A nanobody against a siderophore-interacting protein, mutation by mutation

Let's begin with the surface that the nanobody covers. Our target is a siderophore-interacting protein from Streptosporangiales, possibly a single domain of it, and the patch consists mainly of strands and loops, rich in threonines, arginines and glutamates. Everything said here about binding comes from computed structures, and neither the structures nor the outcomes have been measured.

Here is the target: MARTMRDRLFGKYAMEGTVTVAEQVTSAMRRIRLETSQPVAFPYTPGQPVRIQLKDPLSVLGLLRPADTLRTYTIWDLDPARTAIELRIHLYDGDGIGLTWARAARPRNRVTFW

And here is the starting nanobody: QVQLQESGGGLVQAGGSLRLSCAASGSTSNIVLMDWDRQAPGKQRELVATISSKGYITYADSVKGRFTISRDNAKNTVYLQMNSLKPEDTAVYYCNARAFLNKFSSPDYWGQGTQVTVSS

Here is the predicted structure of the unmutated complex.
Amino acid sequence: MARTMRDRLFGKYAMEGTVTVAEQVTSAMRRIRLETSQPVAFPYTPGQPVRIQLKDPLSVLGLLRPADTLRTYTIWDLDPARTAIELRIHLYDGDGIGLTWARAARPRNRVTFW
Amino acid sequence: QVQLQESGGGLVQAGGSLRLSCAASGSTSNIVLMDWDRQAPGKQRELVATISSKGYITYADSVKGRFTISRDNAKNTVYLQMNSLKPEDTAVYYCNARAFLNKFSSPDYWGQGTQVTVSS
């Protein structure tokens, strides 16, 4: 039961990334780069979504509200080795978990994605 | 299994310069990020500058334009050139390396720190 739910929440190829860049490009845009130990397996197409785990999916909240642990961002760039991923995130008015994360992200933060 | 050796700290007059070095040894091929942090007395440790394995660099706002981070890949050494030093730059400076252990884990390794003291 719990293992099957974890597989559905994380996907078979989820992995950890390190935030290597987190900066304001403009007052309304955040640039975040993530680097991984292994090439990401999904096909790269401009606009391809990536899912980032913002909260522990196995916590009490994560088990009760699994959608609150994940947010989807569009890949802005992927290097040829497929181990460095750039996101460009528009900071519209709002307080959603994805915007909160984008504003707070700092180099050396860890994330999980696929 | 990364070991870090910092050097280059010392006492310098305000307006002066210092260059810090951090030599990495051990399993260095999996390093994803190296950075300098600093901690002044009574303050929390703060990130000063980072350099990724792919060469991406970031700086804290308080040091932009004065400090420069660089890397010599042949020596597995990262440098922090500190110019136009101010008394508020006084702190112990620590080198950190983040290295992948596997695709789900990336421990941090810290050096012992080097004291930088800027006198007015």

Numbering runs sequentially along each chain, with no antibody scheme. Every mutation is in the binder, and each mutant is built from and compared with the working design, the most favorable one up to that point.

We start in CDR3 with R98→Y, which is computed to be strongly unfavorable. The arginine hydrogen-bonds to target T18 and the backbone of target R108, lying against target R108 and R110 despite their like charge. With tyrosine, no reliable complex emerges. A rigid ring probably cannot reproduce the arginine's reach and hydrogen bonding.

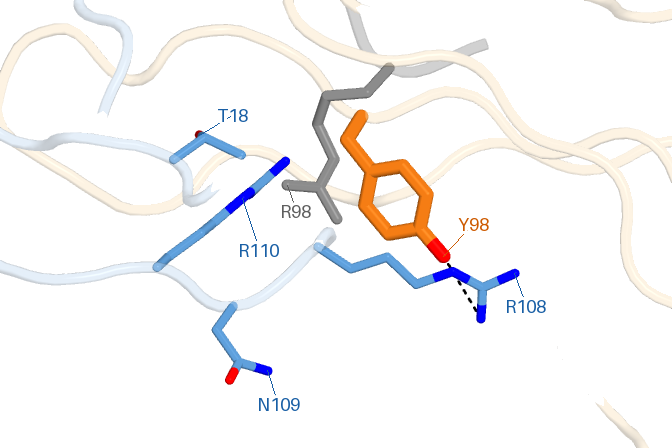
R98→Y beside target T18, R108 and R110, with the old side chain gray, the new one orange and target residues blue. These views use one predicted model apiece and draw its polar contacts as dashes; the discussion ignores those that don't recur across predictions.

Y56→F in CDR2 together with S106→Y in CDR3 is predicted to be harmless, though no better. Phenylalanine still rests against target V21 and R33 but lacks the hydroxyl that bonded to R33. Tyrosine 106 gives up serine's side-chain hydrogen bonds to target E16 and R110, instead lying against E16 and T36 and bonding to the S37 backbone. Gains and losses may cancel, and the working design stays.

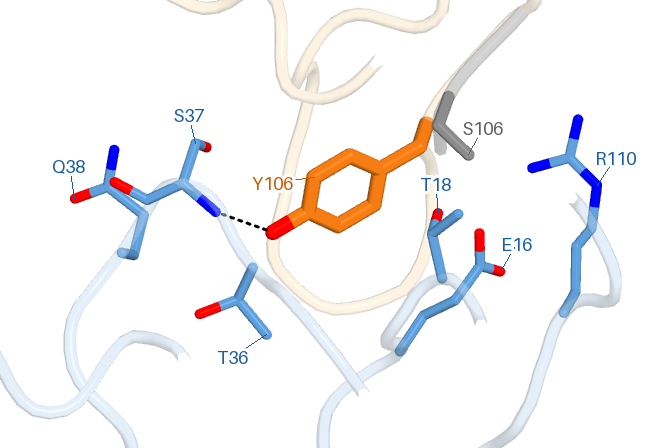
S106→Y with target E16, T36, S37 and R110.

With L33→F in CDR1, the nanobody is predicted to bind worse. Leucine sits against target T20 and R108, whereas phenylalanine trades T20 for T18. Binder L47 and T58 also lose their contacts with target P107 and V21, respectively, suggesting that the larger ring nudges this side of the interface apart.

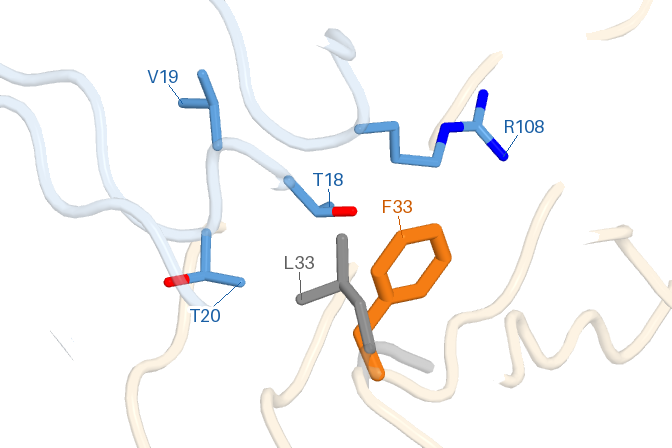
L33→F with target T18, T20 and R108.

Pairing K54→R in CDR2 with S105→L in CDR3 is computed to be unfavorable. Arginine keeps lysine's salt bridge to target D79 and hydrogen bond to T83, but fits less closely against T83 and A84. Leucine retains a backbone bond to target E16 and adds contact with E16, T18 and R110, while neighboring binder S106 loses its backbone bond to E16. Either mutation could be responsible.

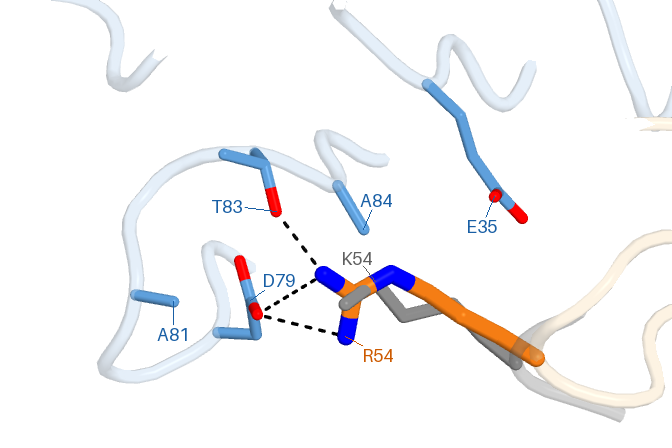
K54→R with target E35, D79, T83 and A84.

F104→Y, in CDR3, is predicted to be neutral. Phenylalanine leans on target M15, whereas tyrosine meets D7 in a target helix and hydrogen-bonds to it. Exchanging a hydrophobic contact for a polar one appears to be an even trade, so we keep phenylalanine.

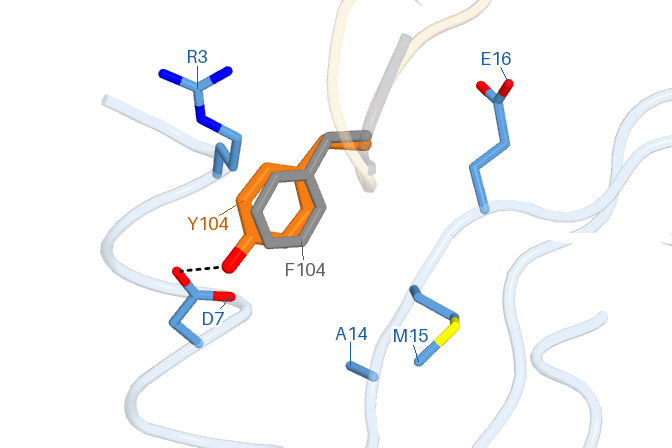
F104→Y with target D7 and M15.

T58→S in CDR2 is also computed to make little difference. Threonine touches target V21 and P107, while serine, a methyl group smaller, only grazes T20 and P107. The threonine's contacts seem to contribute little, but with nothing gained it stays.

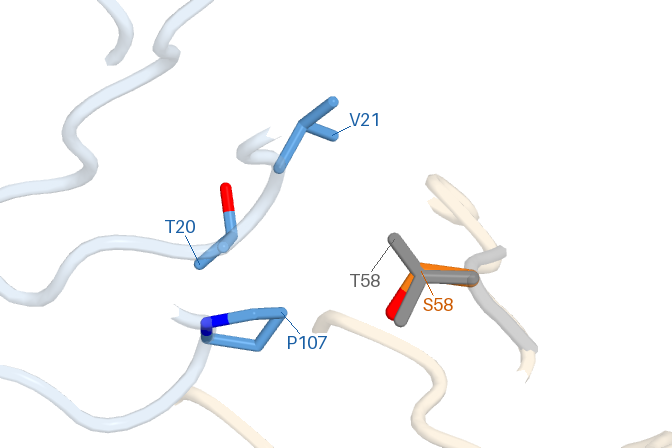
T58→S with target T20, V21 and P107.

Back in CDR3, F104→W is predicted to bind better. Where phenylalanine reached only target M15, tryptophan nestles against R6, F10, A14, M15 and T112, with a backbone hydrogen bond to R6. Next door, binder K103 gains a salt bridge to target D7 and bonds to the backbones of K12 and A14, although binder S106 loses a backbone bond to target E16. The broad indole plausibly fills a space between helix and strands that neither smaller ring spans. This becomes the working design.

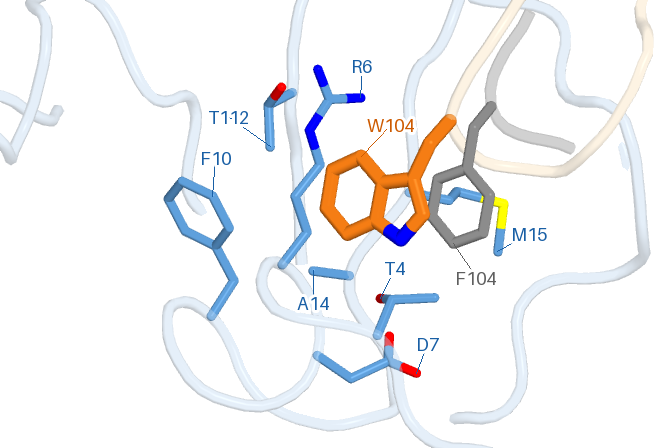
F104→W with target R6, F10, A14, M15 and T112.

The combination of D35→R in CDR1 and N102→D in CDR3 is predicted to be very harmful. Aspartate 35 formed a salt bridge with target R108, asparagine 102 merely brushed target S37, and the mutant has no dependable placement. Setting a positive charge against R108 is the likely problem, though the mutations are not tested separately.

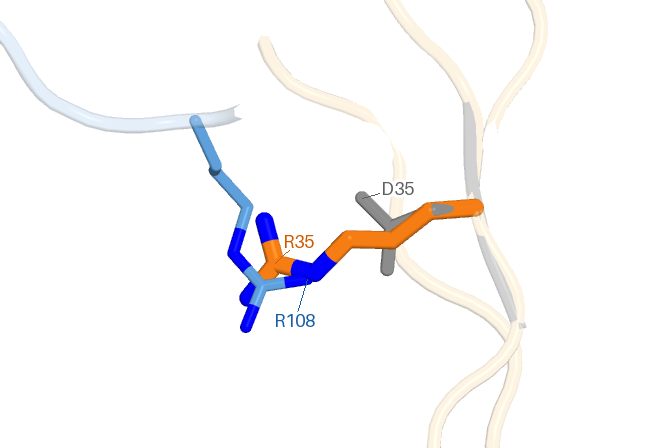
D35→R beside target R108, with the mutant overlaid on the earlier design's pose.

N96→D and K103→V, both in CDR3, give a mutant predicted to bind worse. Position 96 only skims target R108 with either residue. Valine keeps lysine's contacts with target M15 and Q38 and the backbone bond to E16, but has no amino group for D7 or the K12 and A14 backbones. Binder D108 gains a salt bridge to target R108, while binder W110 loses contact there. The missing lysine bonds could explain the decline, but the pair leaves that open.

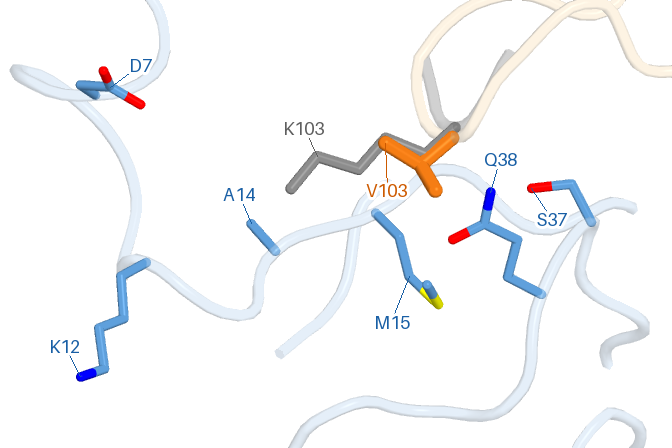
K103→V with target D7, K12, A14, M15 and Q38.

V32→Q in CDR1 with K103→H in CDR3 is computed to be strongly unfavorable. Valine lay against target T18, and lysine bonded to target D7 and the nearby backbone. No trustworthy complex is found, so we have no new contacts to read. Histidine is shorter than lysine and mostly uncharged, and glutamine is longer and more polar than valine, so either might disturb the fit.

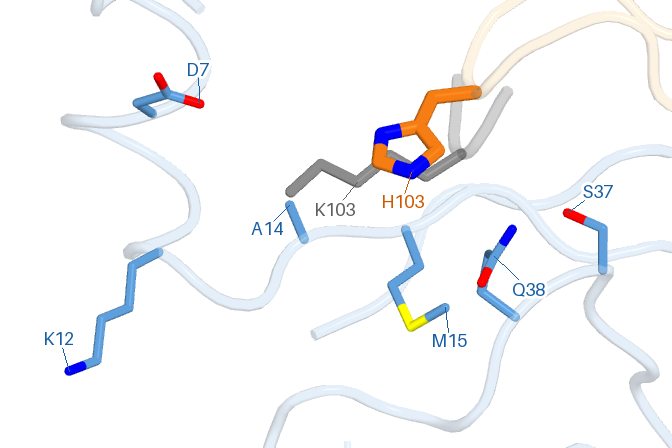
K103→H with target D7, K12, A14 and M15.

In CDR2, S53→K together with Y56→Q is predicted to be helpful. Lysine gives up serine's hydrogen bond to target E35 and hardly meets that residue. Glutamine still lies along target V21 and R33, but bonds to R31 where tyrosine bonded to R33. Binder V32 gains contact with target E35, and binder K54 a backbone bond to it. The loop may settle more comfortably, though neither mutation can be credited alone. Both enter the working design.

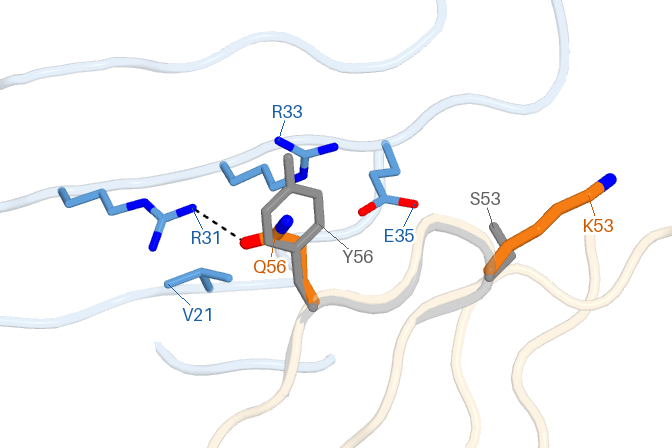
Y56→Q and S53→K with target V21, R31, R33 and E35.

D108→S, in CDR3, is predicted to be severely harmful. The aspartate made a salt bridge with target R110, and with serine the nanobody finds no convincing position. A neutral hydroxyl presumably cannot replace a negative charge where target R108, target R110 and binder R98 crowd together.

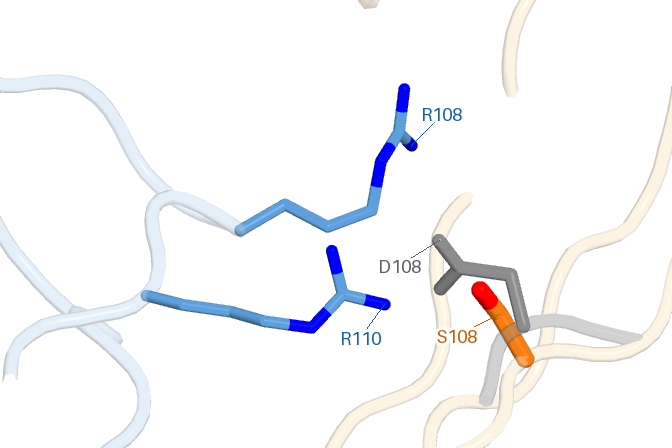
D108→S beside target R108 and R110, with the mutant overlaid on the earlier design's pose.

The CDR3 mutation F100→L is computed to be unfavorable. Leucine keeps phenylalanine's contacts with target T36 and S37 and adds E35. However, binder S52 loses its hold on target T20 and E35, and binder K54 comes near the like-charged target R33. The flat ring may help keep the neighboring loops in position.

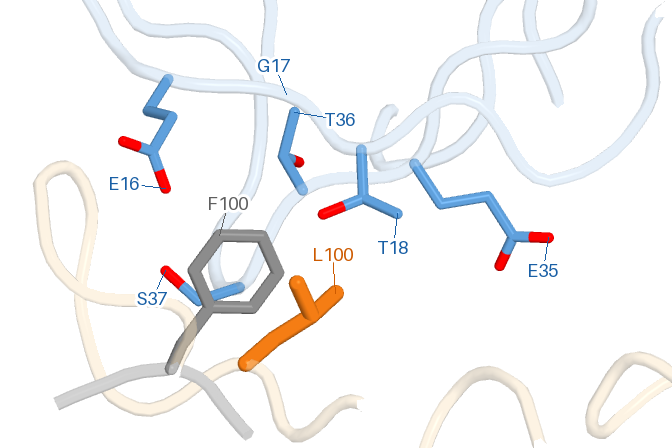
F100→L with target E35, T36 and S37.

Returning to CDR2, K54→F is predicted to bind worse. Phenylalanine still touches target E35 and A84, but the salt bridge to D79 and the hydrogen bonds to T83 and E35 disappear. This acidic, polar corner seems to suit a slender, positively charged side chain better than a hydrophobic ring.

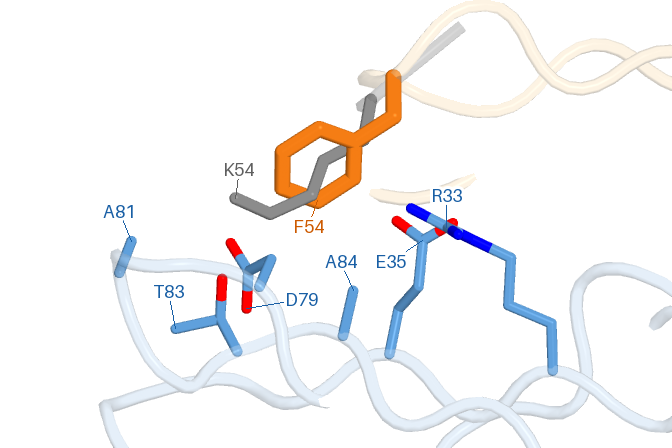
K54→F with target E35, D79, T83 and A84.

N102→P in CDR3 is computed to be highly unfavorable. Asparagine only grazed target S37, and proline makes no lasting contact. Its neighbor, binder K103, loses its bonds to target D7, K12 and A14. Proline restricts the backbone and lacks an amide hydrogen, so it probably reshapes the loop. A residue can matter while scarcely touching the target.

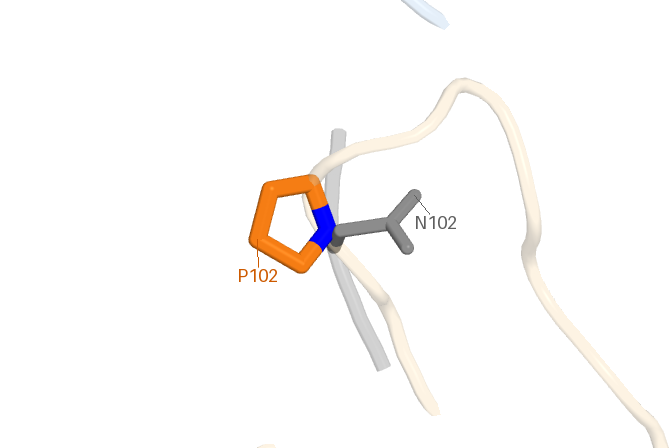
N102→P, with no target residue close enough to be drawn.

R98→D with K103→N, both in CDR3, is predicted to bind much worse. Arginine's bonds to target T18 and the R108 backbone and lysine's salt bridge to target D7 are at stake, and no reliable complex forms. Aspartate might seem a natural partner for the target's arginines, but it may be too short, just as asparagine may be at 103. We cannot apportion the loss.

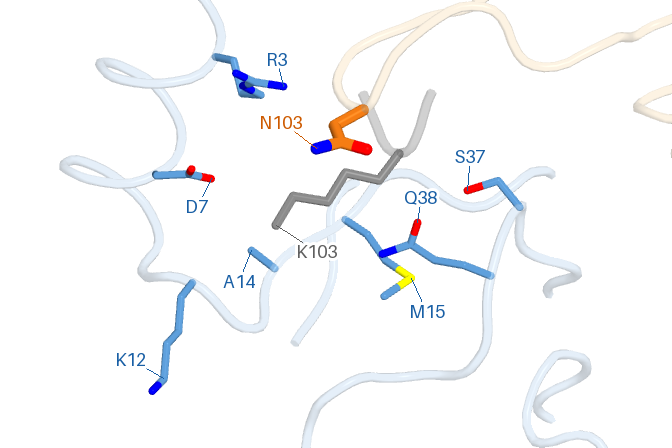
K103→N near target D7, K12, A14 and M15, with the mutant overlaid on the earlier design's pose.

D108→W in CDR3 is predicted to be very harmful. Tryptophan removes the charge that paired with target R110, and the model again cannot place the nanobody with confidence. Since a small and a large neutral residue fare alike here, the lost charge is the simplest explanation.

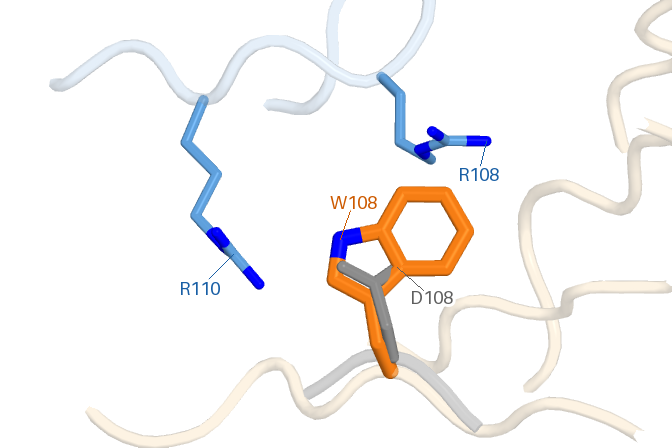
D108→W beside target R108 and R110, with the mutant overlaid on the earlier design's pose.

The best design overall carries S53→K, Y56→Q and F104→W. It is predicted to bind better than the starting nanobody, with a confidently modelled interface.

Here is its sequence: QVQLQESGGGLVQAGGSLRLSCAASGSTSNIVLMDWDRQAPGKQRELVATISKKGQITYADSVKGRFTISRDNAKNTVYLQMNSLKPEDTAVYYCNARAFLNKWSSPDYWGQGTQVTVSS

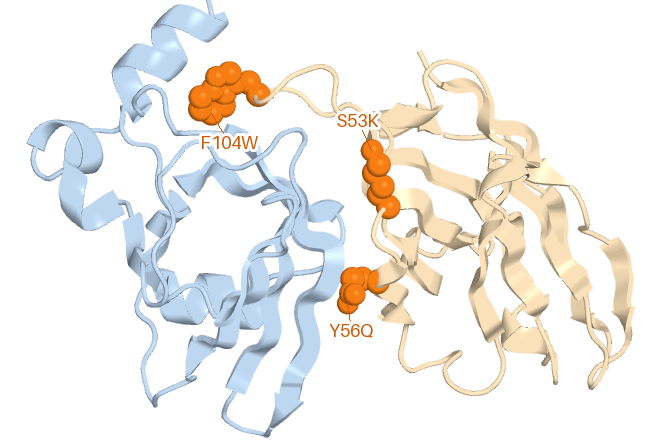
The whole final complex, with the target pale blue, the binder pale orange and the side chains that differ from the start as orange spheres.

So what does this target want? The predictions favor acidic binder residues facing its arginines: D108 for target R110, and D35 and the untested framework residue D37 for target R108. They also favor keeping binder R98, whose long side chain hydrogen-bonds within that same positive patch.

Toward the target's helix, they favor tryptophan at binder 104 against target F10 and M15, with lysine at 103 reaching target D7, although that lysine is only ever replaced alongside another mutation. Across the rest of the surface, the preferred binder residues are leucine at 33, phenylalanine at 100, lysine at 54 for target D79, and the K53 and Q56 pair. Binder 58 tolerates serine, and 106 accepts tyrosine, at least in company with F56.

The predictions argue against neutralizing binder 108, placing aromatic rings at 33, 54 or 98, stiffening the loop with proline at 102 and, more tentatively, reversing the charge at 35.